# Mutating an antibody Fv against a Triticinae Cyclin-D1-binding protein 1-like domain

A glutamate, flanked by a leucine and an arginine, sits in a loop of the target, a Cyclin-D1-binding protein 1-like N-terminal domain-containing protein from Triticinae. This loop and the neighbouring helices form the site addressed by an antibody Fv. All structures and binding outcomes here are computed, and none has been tested by experiment.

Target: MSKKGGKKAAAGGGEMSRFLQPHLQTITDTLQMMSEAAPGGLERTEWSEVVALGDVVSRQATVAGMVWSGDLPGVETLKENIAAYFNVLQGFLLACHGSTVGAGPTLHKYITSSAKGVVDASFSLFKLAVSAYVVRIRARYACL

Starting Fv: VH: EVQLQQSGAELVKPGASVKLSCTASGFTSRYFQIHWVKQRPEQGLEWIGRIAFGDGDTKYDPKFQGKATITADTSSNSAYLQLSSLTSEDTAVYYCSRLQLFTGKQYWGQGTLVTVSA VL: DIQMTQSPSSLSASLGGKVTITCKASQDVGKYLAWYQHKPGKGPRLLIHYTSNLQPGIPSRFSGSGSGRDYSFSISNLEPEDIATYYCLQYTSDFTFGGGTKLEIK

Predicted structure:
């Protein structure tokens, strides 16, 4: 009985960490950029559009949860779902940033704080999903 | 959301002026902006400037200062590009666009060909 | 006034290959950098905004990266439909297109 499941699970975890890192960095950079209001003179993003994109993020999080709760997905399927979620999250954050055009300090702080809350929740979701995937891979290989 | 319809092709003489139009439909934003972009044959795209419908604020690329004048009529949801003192360098296709890059949505008019010929 | 230097001005590549196009800004553009595809007889098509964010429906073989003043755009697994002229655009407060890159497939 081989312990290959432990090594493959660790290798899969390492590969997933390297895949996630650029996405996490992009989101972190965007939050840092939001510390200043979006450049003046650009078209301000309507709040209704920010809300609509927030709903898209919420729906994409639900889809991701369903995929990760089903049959054990391959690494490439998991990467695709994570990338899709990051793209939607990034679009939402850019819309939040665009809504700060011409905003005063109080509104800017409120928008930035709310965006950080969504990011924190999203990162928590990713951590749970990755942990569950690694555990399920280890369990599968232990039975071989 | 937004459809942009541009006026028809123009054939004009050097030294004259021309005024192009771009009419927006489906306009729902009070922050709506229309950008004008020039493309000469065998050349790249050049941003000319833009107008914000809410306050009429304009911004131009310095290369088009004195050449281009951008105006808007909020009652007809139309933006205009006036080009003065036309030369052969002004022969191009002119596009209007809503360059709403924060949300990734883009709308482009069909383009208006301006030909400056004696 | 921000200048955008796009390289190369033209390139030729084989089907299934990969190409990379670069844009250099005269100053930091804070990742407010987009990539457009422009085919004759059509309006420009936005592929990427904010350096690396793909538009809905754009294949993942298109990618962008960079920061500060230096930005790159790549197309992998080239297909015949990729024949076009590609432009970068900075959009910090005014707008500047790069000079364009005409892509041909051999």
């Amino acid at each position: 009985m081989s312990k290959k499941g432990g090594k493959k699970a660790a290798a899969g975890g390492g590969e997933m960490s390297r895949f996630l890192q650029p996405h996490l960095q992009t989101i972190t950079d965007t939050l840092q950029m939001m510390s200043e209001a979006a450049p003046g003179g650009l078209e301000r993003t309507e709040w209704s559009e920010v809300v609509a994109l927030g709903d898209v993020v919420s729906r994409q999080a639900t889809v991701a949860g369903m995929v990760w709760s089903g049959d054990l997905p391959g690494v490439e399927t998991l990467k695709e779902n994570i990338a899709a979620y990051f793209n939607v999250l990034q679009g939402f954050l850019l819309a939040c940033h665009g809504s700060t055009v011409g905003a005063g300090p109080t509104l800017h702080k409120y928008i930035t704080s709310s965006a950080k809350g969504v990011v924190d929740a999203s990162f928590s979701l990713f951590k749970l999903a990755v942990s569950a995937y690694v555990v399920r891979i280890r369990a599968r290989y232990a039975c071989l | 959301e937004v459809q942009l319809q541009q006026s028809g092709a123009e054939l004009v003489k050097p030294g004259a002026s021309v005024k192009l139009s771009c009419t927006a439909s489906g306009f729902t934003s009070r922050y709506f902006q229309i950008h004008w972009v020039k493309q000469r044959p065998e050349q790249g795209l050049e941003w000319i400037g833009r107008i914000a419908f809410g306050d009429g604020d304009t911004k131009y690329d310095p290369k088009f200062q004195g050449k281009a004048t951008i105006t808007a009529d909020t009652s007809s949801n139309s933006a205009y590009l006036q080009l003065s003192s036309l030369t052969s360098e002004d022969t191009a296709v002119y596009y209007c666009s809503r360059l709403q890059l924060f949300t990734g949505k883009q709308y482009w008019g069909q383009g208006t060909l301006v030909t400056v010929s004696a | 006034d921000i200048q955008m230097t796009q390289s190369p001005s033209s390139l030729s590549a084989s089907l299934g290959g990969k190409v990379t196009i670069t844009c250099k800004a005269s100053q930091d553009v804070g990742k407010y950098l987009a990539w457009y595809q422009h085919k004759p007889g059509k309006g420009p098509r936005l592929l990427i905004h904010y350096t690396s964010n793909l538009q809905p429906g754009i294949p993942s073989r298109f990618s962008g990266s960079g920061s500060g003043r230096d930005y790159s755009f790549s197309i992998s697994n080239l297909e015949p439909e990729d024949i076009a002229t590609y432009y970068c655009l900075q959009y910090t407060s005014d707008f500047t297109f790069g000079g364009g890159t005409k892509l041909e497939i051999k």

Numbering is sequential along each chain. Binder residues carry the prefix VH or VL, and unprefixed residues belong to the target. In the starting model the glutamate, E43, forms a salt bridge with VH R98, while VH F102 lies against A38, L42 and G98. Each round is compared with the baseline, the best design up to that point.

## Round 1: VL Y91->D

The VL Y91->D mutant is classified by the prediction as strongly affinity-reducing. The tyrosine, in CDR-L3, only grazes L42, yet with aspartate the complex cannot be placed reliably. So small a contact hardly explains the loss, although a charge may be costly beside a hydrophobic leucine. The starting design remains the baseline.

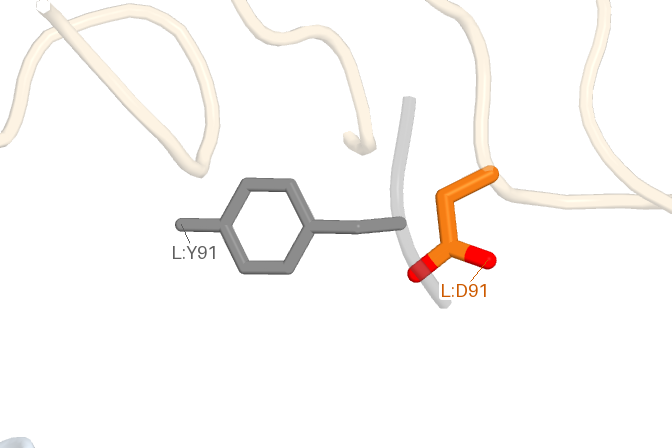
VL Y91->D laid onto the earlier pose, with the old side chain gray and the new one orange; target residues, blue in these close-ups, are too distant to be drawn. Throughout, dashed lines are the polar contacts of just the one model drawn; a bond that most other predictions lack is treated as absent in the text.

## Round 2: VH S29->E and VL Y32->E

Together, VH S29->E and VL Y32->E push predicted binding sharply downward. The serine in CDR-H1 rests against E46 and the tyrosine in CDR-L1 against P39, whereas the variant has no dependable pose. One glutamate may be repelled by E46, and the other removes a ring well suited to proline. Their effects cannot be separated, and neither is kept.

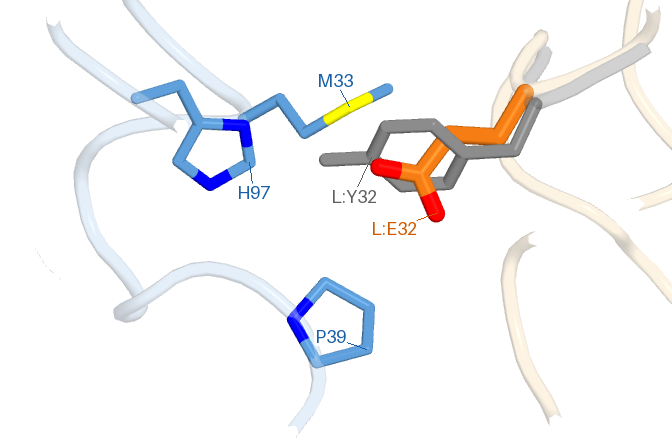
VL Y32->E laid onto the earlier pose, with target M33, P39 and H97.

## Round 3: VH F32->Q and VH F102->N

With VH F32->Q and VH F102->N in place, the binder is predicted to outbind the baseline. VH position 32, in CDR-H1, brushes E43 both before and after. In CDR-H3, the asparagine gives up the phenylalanine's contact with A38, retains L42 and G98, and adds a hydrogen bond to the E43 backbone. VH Q100 also reaches E43, and VH K105 forms a salt bridge with E49. These polar contacts plausibly suit the acidic surface, but neither mutation can be credited alone. Both enter the baseline.

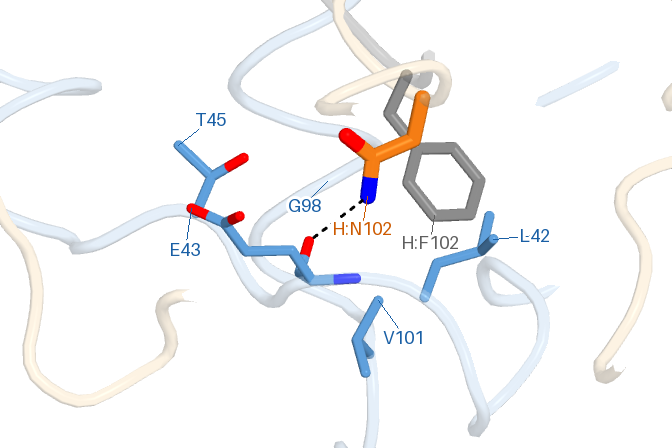
VH F102->N, with the old binder laid onto the new pose, among target L42, E43, T45, G98 and V101.

## Round 4: VH N102->Y

The computed result for VH N102->Y is tighter binding to the target. Tyrosine loses the hydrogen bond to the E43 backbone but extends the contact from L42 and G98 to A38, P39 and V101. It hydrogen-bonds to the backbone of P39, and its own backbone pairs with that of A95. Elsewhere, VL N53 gains a hydrogen bond to the N87 backbone. A large ring with a polar tip seems to suit this hydrophobic recess between loop and helix, where a main-chain partner is also available. The mutation is carried forward.

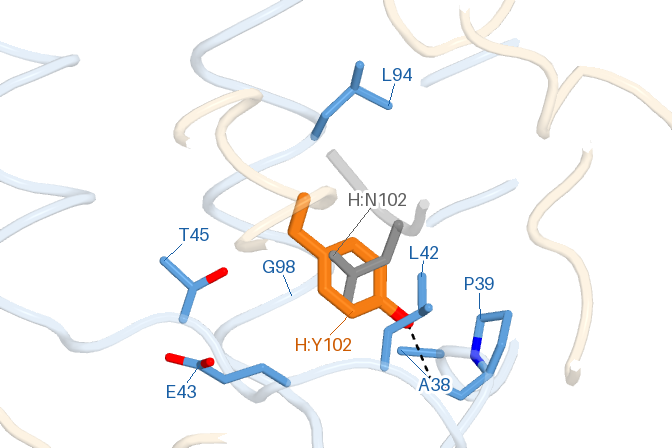
VH N102->Y with target A38, P39, L42, E43, T45, L94 and G98.

## Round 5: VH Y102->L and VL Y91->R

According to the prediction, the variant with VH Y102->L and VL Y91->R binds far worse than the baseline. Leucine keeps only L42 and G98 and makes neither of the tyrosine's hydrogen bonds. VL Y91 lies against L42 in the baseline, but the arginine finds no lasting partner. New contacts from neighbouring CDR-H3 residues to L42, E49 and A95 do not compensate. An underfilled recess and a charge near L42 may both contribute, and the pair is discarded.

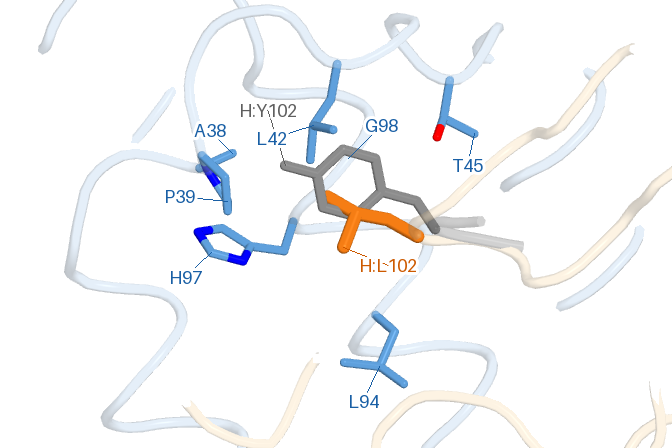
VH Y102->L with target A38, P39, L42, T45, L94, H97 and G98.

## Round 6: VH Y102->Q

For VH Y102->Q, the predicted call is worse. Glutamine hydrogen-bonds to the E43 backbone, as asparagine does in round 3, but retains none of the tyrosine's packing. VH Q33 also loses touch with L42, and VL H49 with L94. This isolated mutation suggests that hydrogen bonding alone cannot replace a ring that fills the recess. Tyrosine stays.

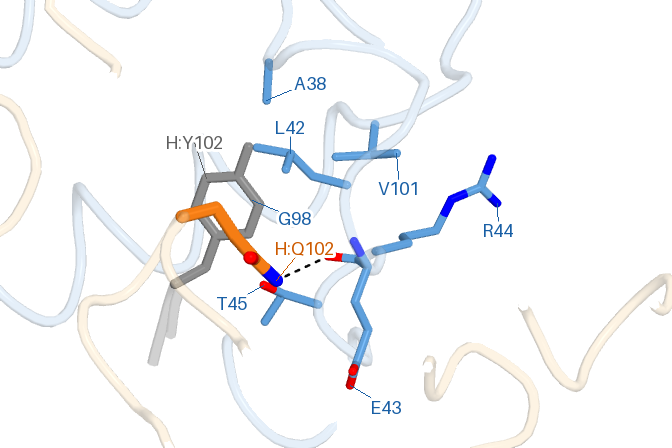
VH Y102->Q with target A38, L42, E43, R44, T45, G98 and V101.

## Round 7: VL Y50->F

The VL Y50->F mutant is classified as affinity-neutral in the prediction. In CDR-L2, phenylalanine preserves the contact with L94 and adds M33, while the framework residue VL H49 slips away from L94. The hydroxyl appears dispensable against these nonpolar side chains. The baseline is unchanged.

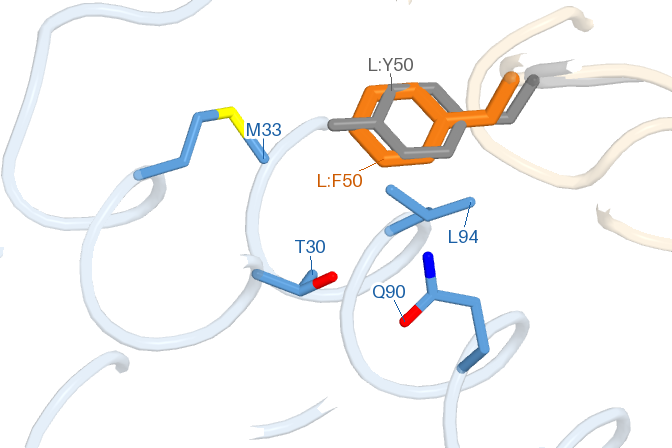
VL Y50->F with target T30, M33, Q90 and L94.

## Round 8: VH R98->Y

VH R98->Y drives predicted binding steeply downward. The arginine, at the base of CDR-H3, lies along E43 and forms a salt bridge with it; with tyrosine, no trustworthy pose emerges. Loss of the charge pair is the likeliest cause, though the ring might also disturb the CDR. Arginine is retained.

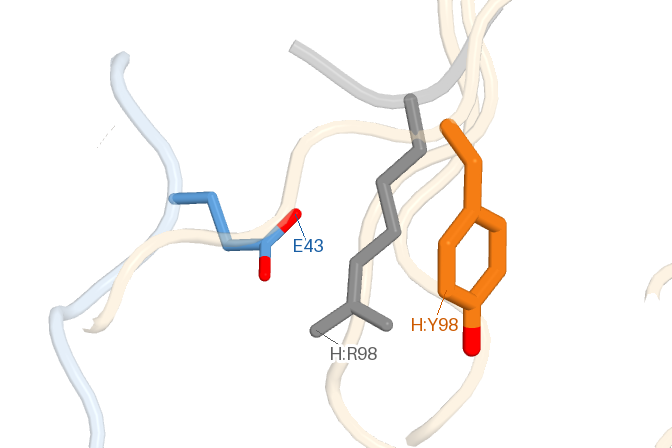
VH R98->Y laid onto the earlier pose, beside target E43.

## Round 9: VH Q100->R

With VH Q100->R in place, the binder is expected to surpass the baseline. The glutamine, in CDR-H3, hydrogen-bonds to E43, whereas arginine lies against E43 and forms salt bridges with both it and E49. VH L101 gains contact with L42 and VH Y102 with E43, although VH Q33 loses its hydrogen bond to the G41 backbone. A long cationic side chain presumably succeeds because it can span the two carboxylates. This variant becomes the baseline.

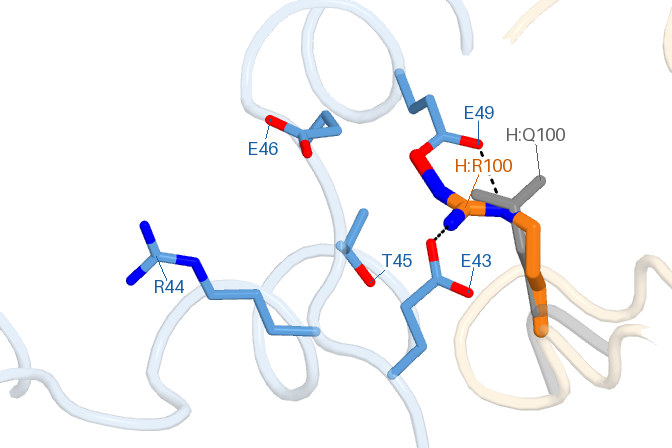
VH Q100->R with target E43, R44, T45, E46 and E49.

## Round 10: VL N53->L and VL F95->L

Weaker binding is computed for VL N53->L combined with VL F95->L. The asparagine, in CDR-L2, hydrogen-bonds to Q90 and to the side chain and backbone of N87, and it touches L94. Leucine merely rests against Q90, and the neighbouring VL L54 loses its backbone hydrogen bond to N87. In CDR-L3, the phenylalanine covers G41 and L42, while its replacement scarcely reaches L42. Either loss could account for the result, and neither mutation is adopted.

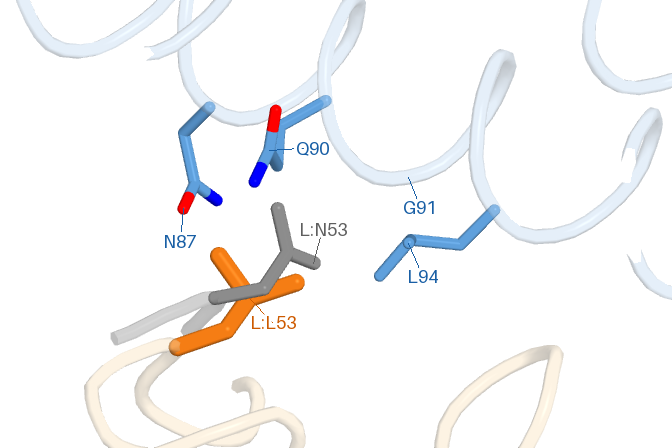
VL N53->L with target N87, Q90, G91 and L94.

## Round 11: VH L99->Y and VL N53->D

The prediction has the variant with VH L99->Y and VL N53->D binding far worse than the baseline. The leucine, in CDR-H3, only skims E43, while the asparagine bonds to N87 and Q90; the double mutant yields no reliable complex. Aspartate has asparagine's shape but lacks its hydrogen-bond donor, and tyrosine may crowd CDR-H3. The cause remains unresolved, and the baseline stands.

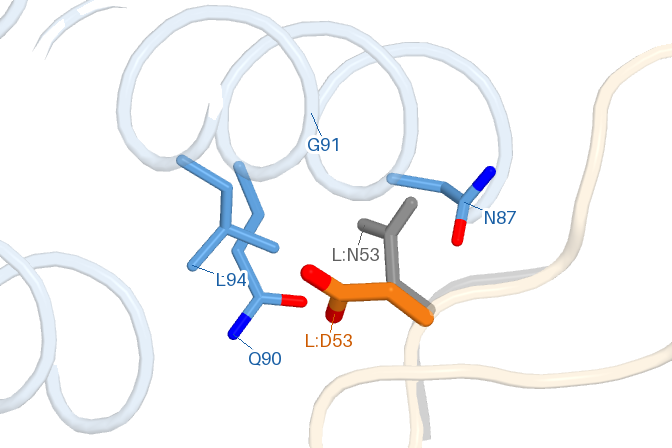
VL N53->D laid onto the earlier pose, with target N87, Q90, G91 and L94.

## Round 12: VH Y102->F and VL N53->L

For VH Y102->F with VL N53->L, the predicted call is far worse. The pose shifts, carrying the leucine away from N87 and Q90 to D29, T30 and M33. Phenylalanine keeps A38, L42 and G98 and gains H97, but loses P39, E43, V101 and the tyrosine's hydrogen bonds. Removing polar anchors from both chains may let the Fv slide, though the role of the hydroxyl is not isolated. Both mutations are dropped.

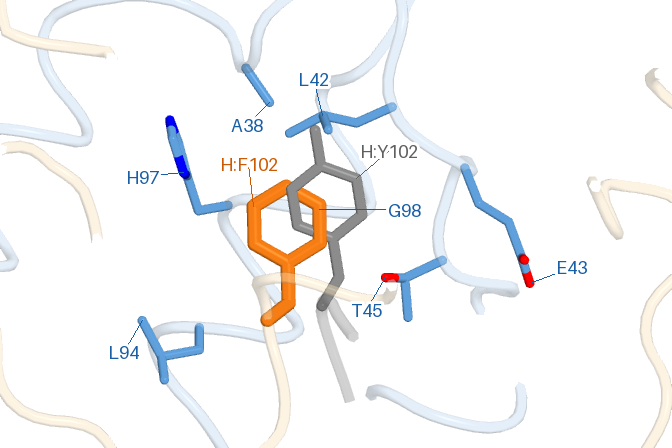
VH Y102->F with target A38, L42, E43, T45, L94, H97 and G98.

## Round 13: VL L54->P

The computed classification of VL L54->P is strongly affinity-reducing. This CDR-L2 leucine hydrogen-bonds to N87 through its backbone, whereas proline makes no persistent contact. VL N53 also loses its bond to the N87 backbone. Proline has no amide hydrogen and restricts the main chain, either of which could undo this arrangement. Leucine is kept.

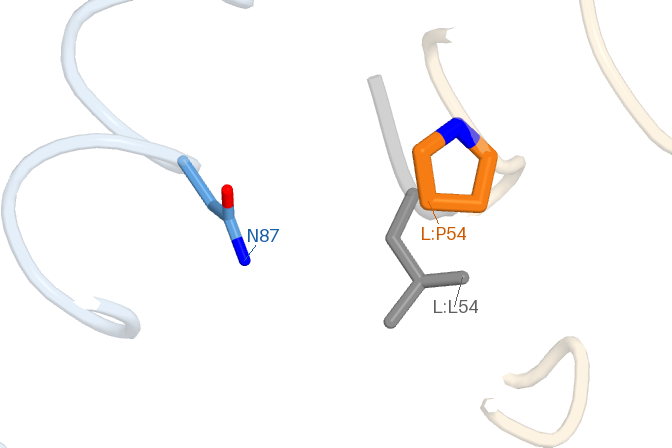
VL L54->P beside target N87.

## Round 14: VH F27->R

VH F27->R leaves predicted binding essentially where it is. The phenylalanine, in CDR-H1, touches E46, but arginine forms no stable contact despite its complementary charge. VH Y102 meanwhile exchanges E43 for packing against L94 and A95. VH position 27 seems peripheral, and proximity to an acid evidently does not guarantee a salt bridge. The mutation is not carried forward.

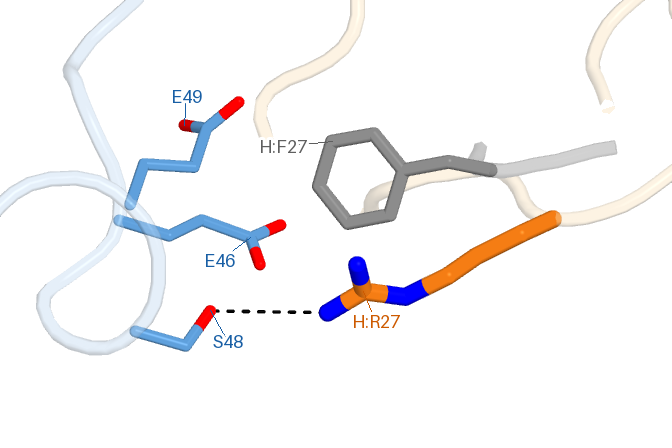
VH F27->R with target E46, S48 and E49.

## Round 15: VL Y91->M

With VL Y91->M in place, the binder appears in the model to match the baseline. Methionine touches L42 more lightly than tyrosine does, VH Y102 trades E43 for L94, and VL H49 leaves L94. Set beside the aspartate and arginine variants, this suggests that the position tolerates an uncharged, hydrophobic side chain without requiring a ring. The baseline keeps its tyrosine.

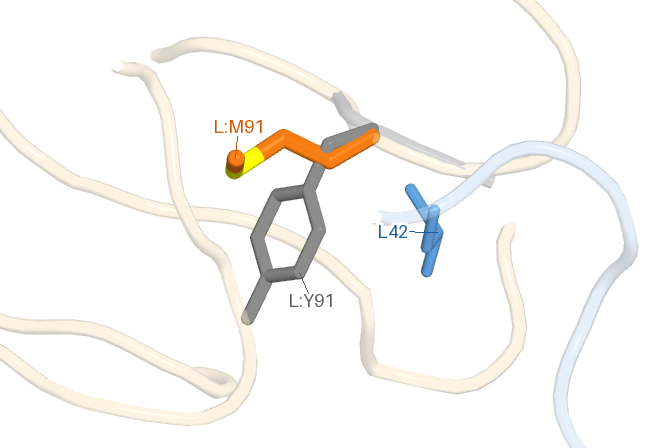
VL Y91->M beside target L42.

## The resulting design

The best design is that of round 9, which differs from the start by VH F32->Q, VH Q100->R and VH F102->Y. Its interface is modelled with confidence, and it is predicted to bind far better than the starting Fv.

Final Fv: VH: EVQLQQSGAELVKPGASVKLSCTASGFTSRYQQIHWVKQRPEQGLEWIGRIAFGDGDTKYDPKFQGKATITADTSSNSAYLQLSSLTSEDTAVYYCSRLRLYTGKQYWGQGTLVTVSA VL: DIQMTQSPSSLSASLGGKVTITCKASQDVGKYLAWYQHKPGKGPRLLIHYTSNLQPGIPSRFSGSGSGRDYSFSISNLEPEDIATYYCLQYTSDFTFGGGTKLEIK

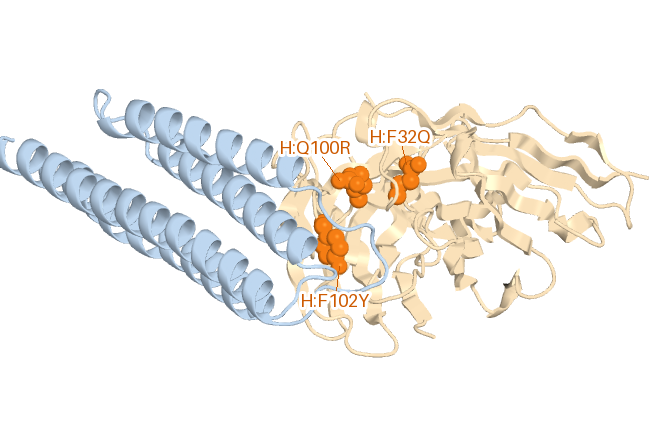
The final complex, with the target pale blue, the binder pale orange and the side chains that differ from the start as orange spheres.

## What the target asks of a binder

The predictions favor an interface centred on CDR-H3. Arginines at VH 98 and VH 100 pair with E43, the latter also reaching E49. Tyrosine at VH 102 fills the recess lined by A38, P39, L42, G98 and V101 while hydrogen-bonding to the target's backbone. CDR-L2 provides another anchor at N87 and Q90, through the backbone of VL L54 and the amide of VL N53, although the latter is only ever mutated in combination. Hydrophobic side chains suit the surrounding positions: tyrosine or phenylalanine at VL 50, and tyrosine or methionine at VL 91.

The predictions disfavor exchanging VH R98 for tyrosine, shrinking VH Y102, placing proline at VL 54 and putting a charge at VL 91. Every variant with an added acidic residue is predicted to bind far worse, though most carry a second mutation. Added positive charge is favored only where it actually engages the target's carboxylates.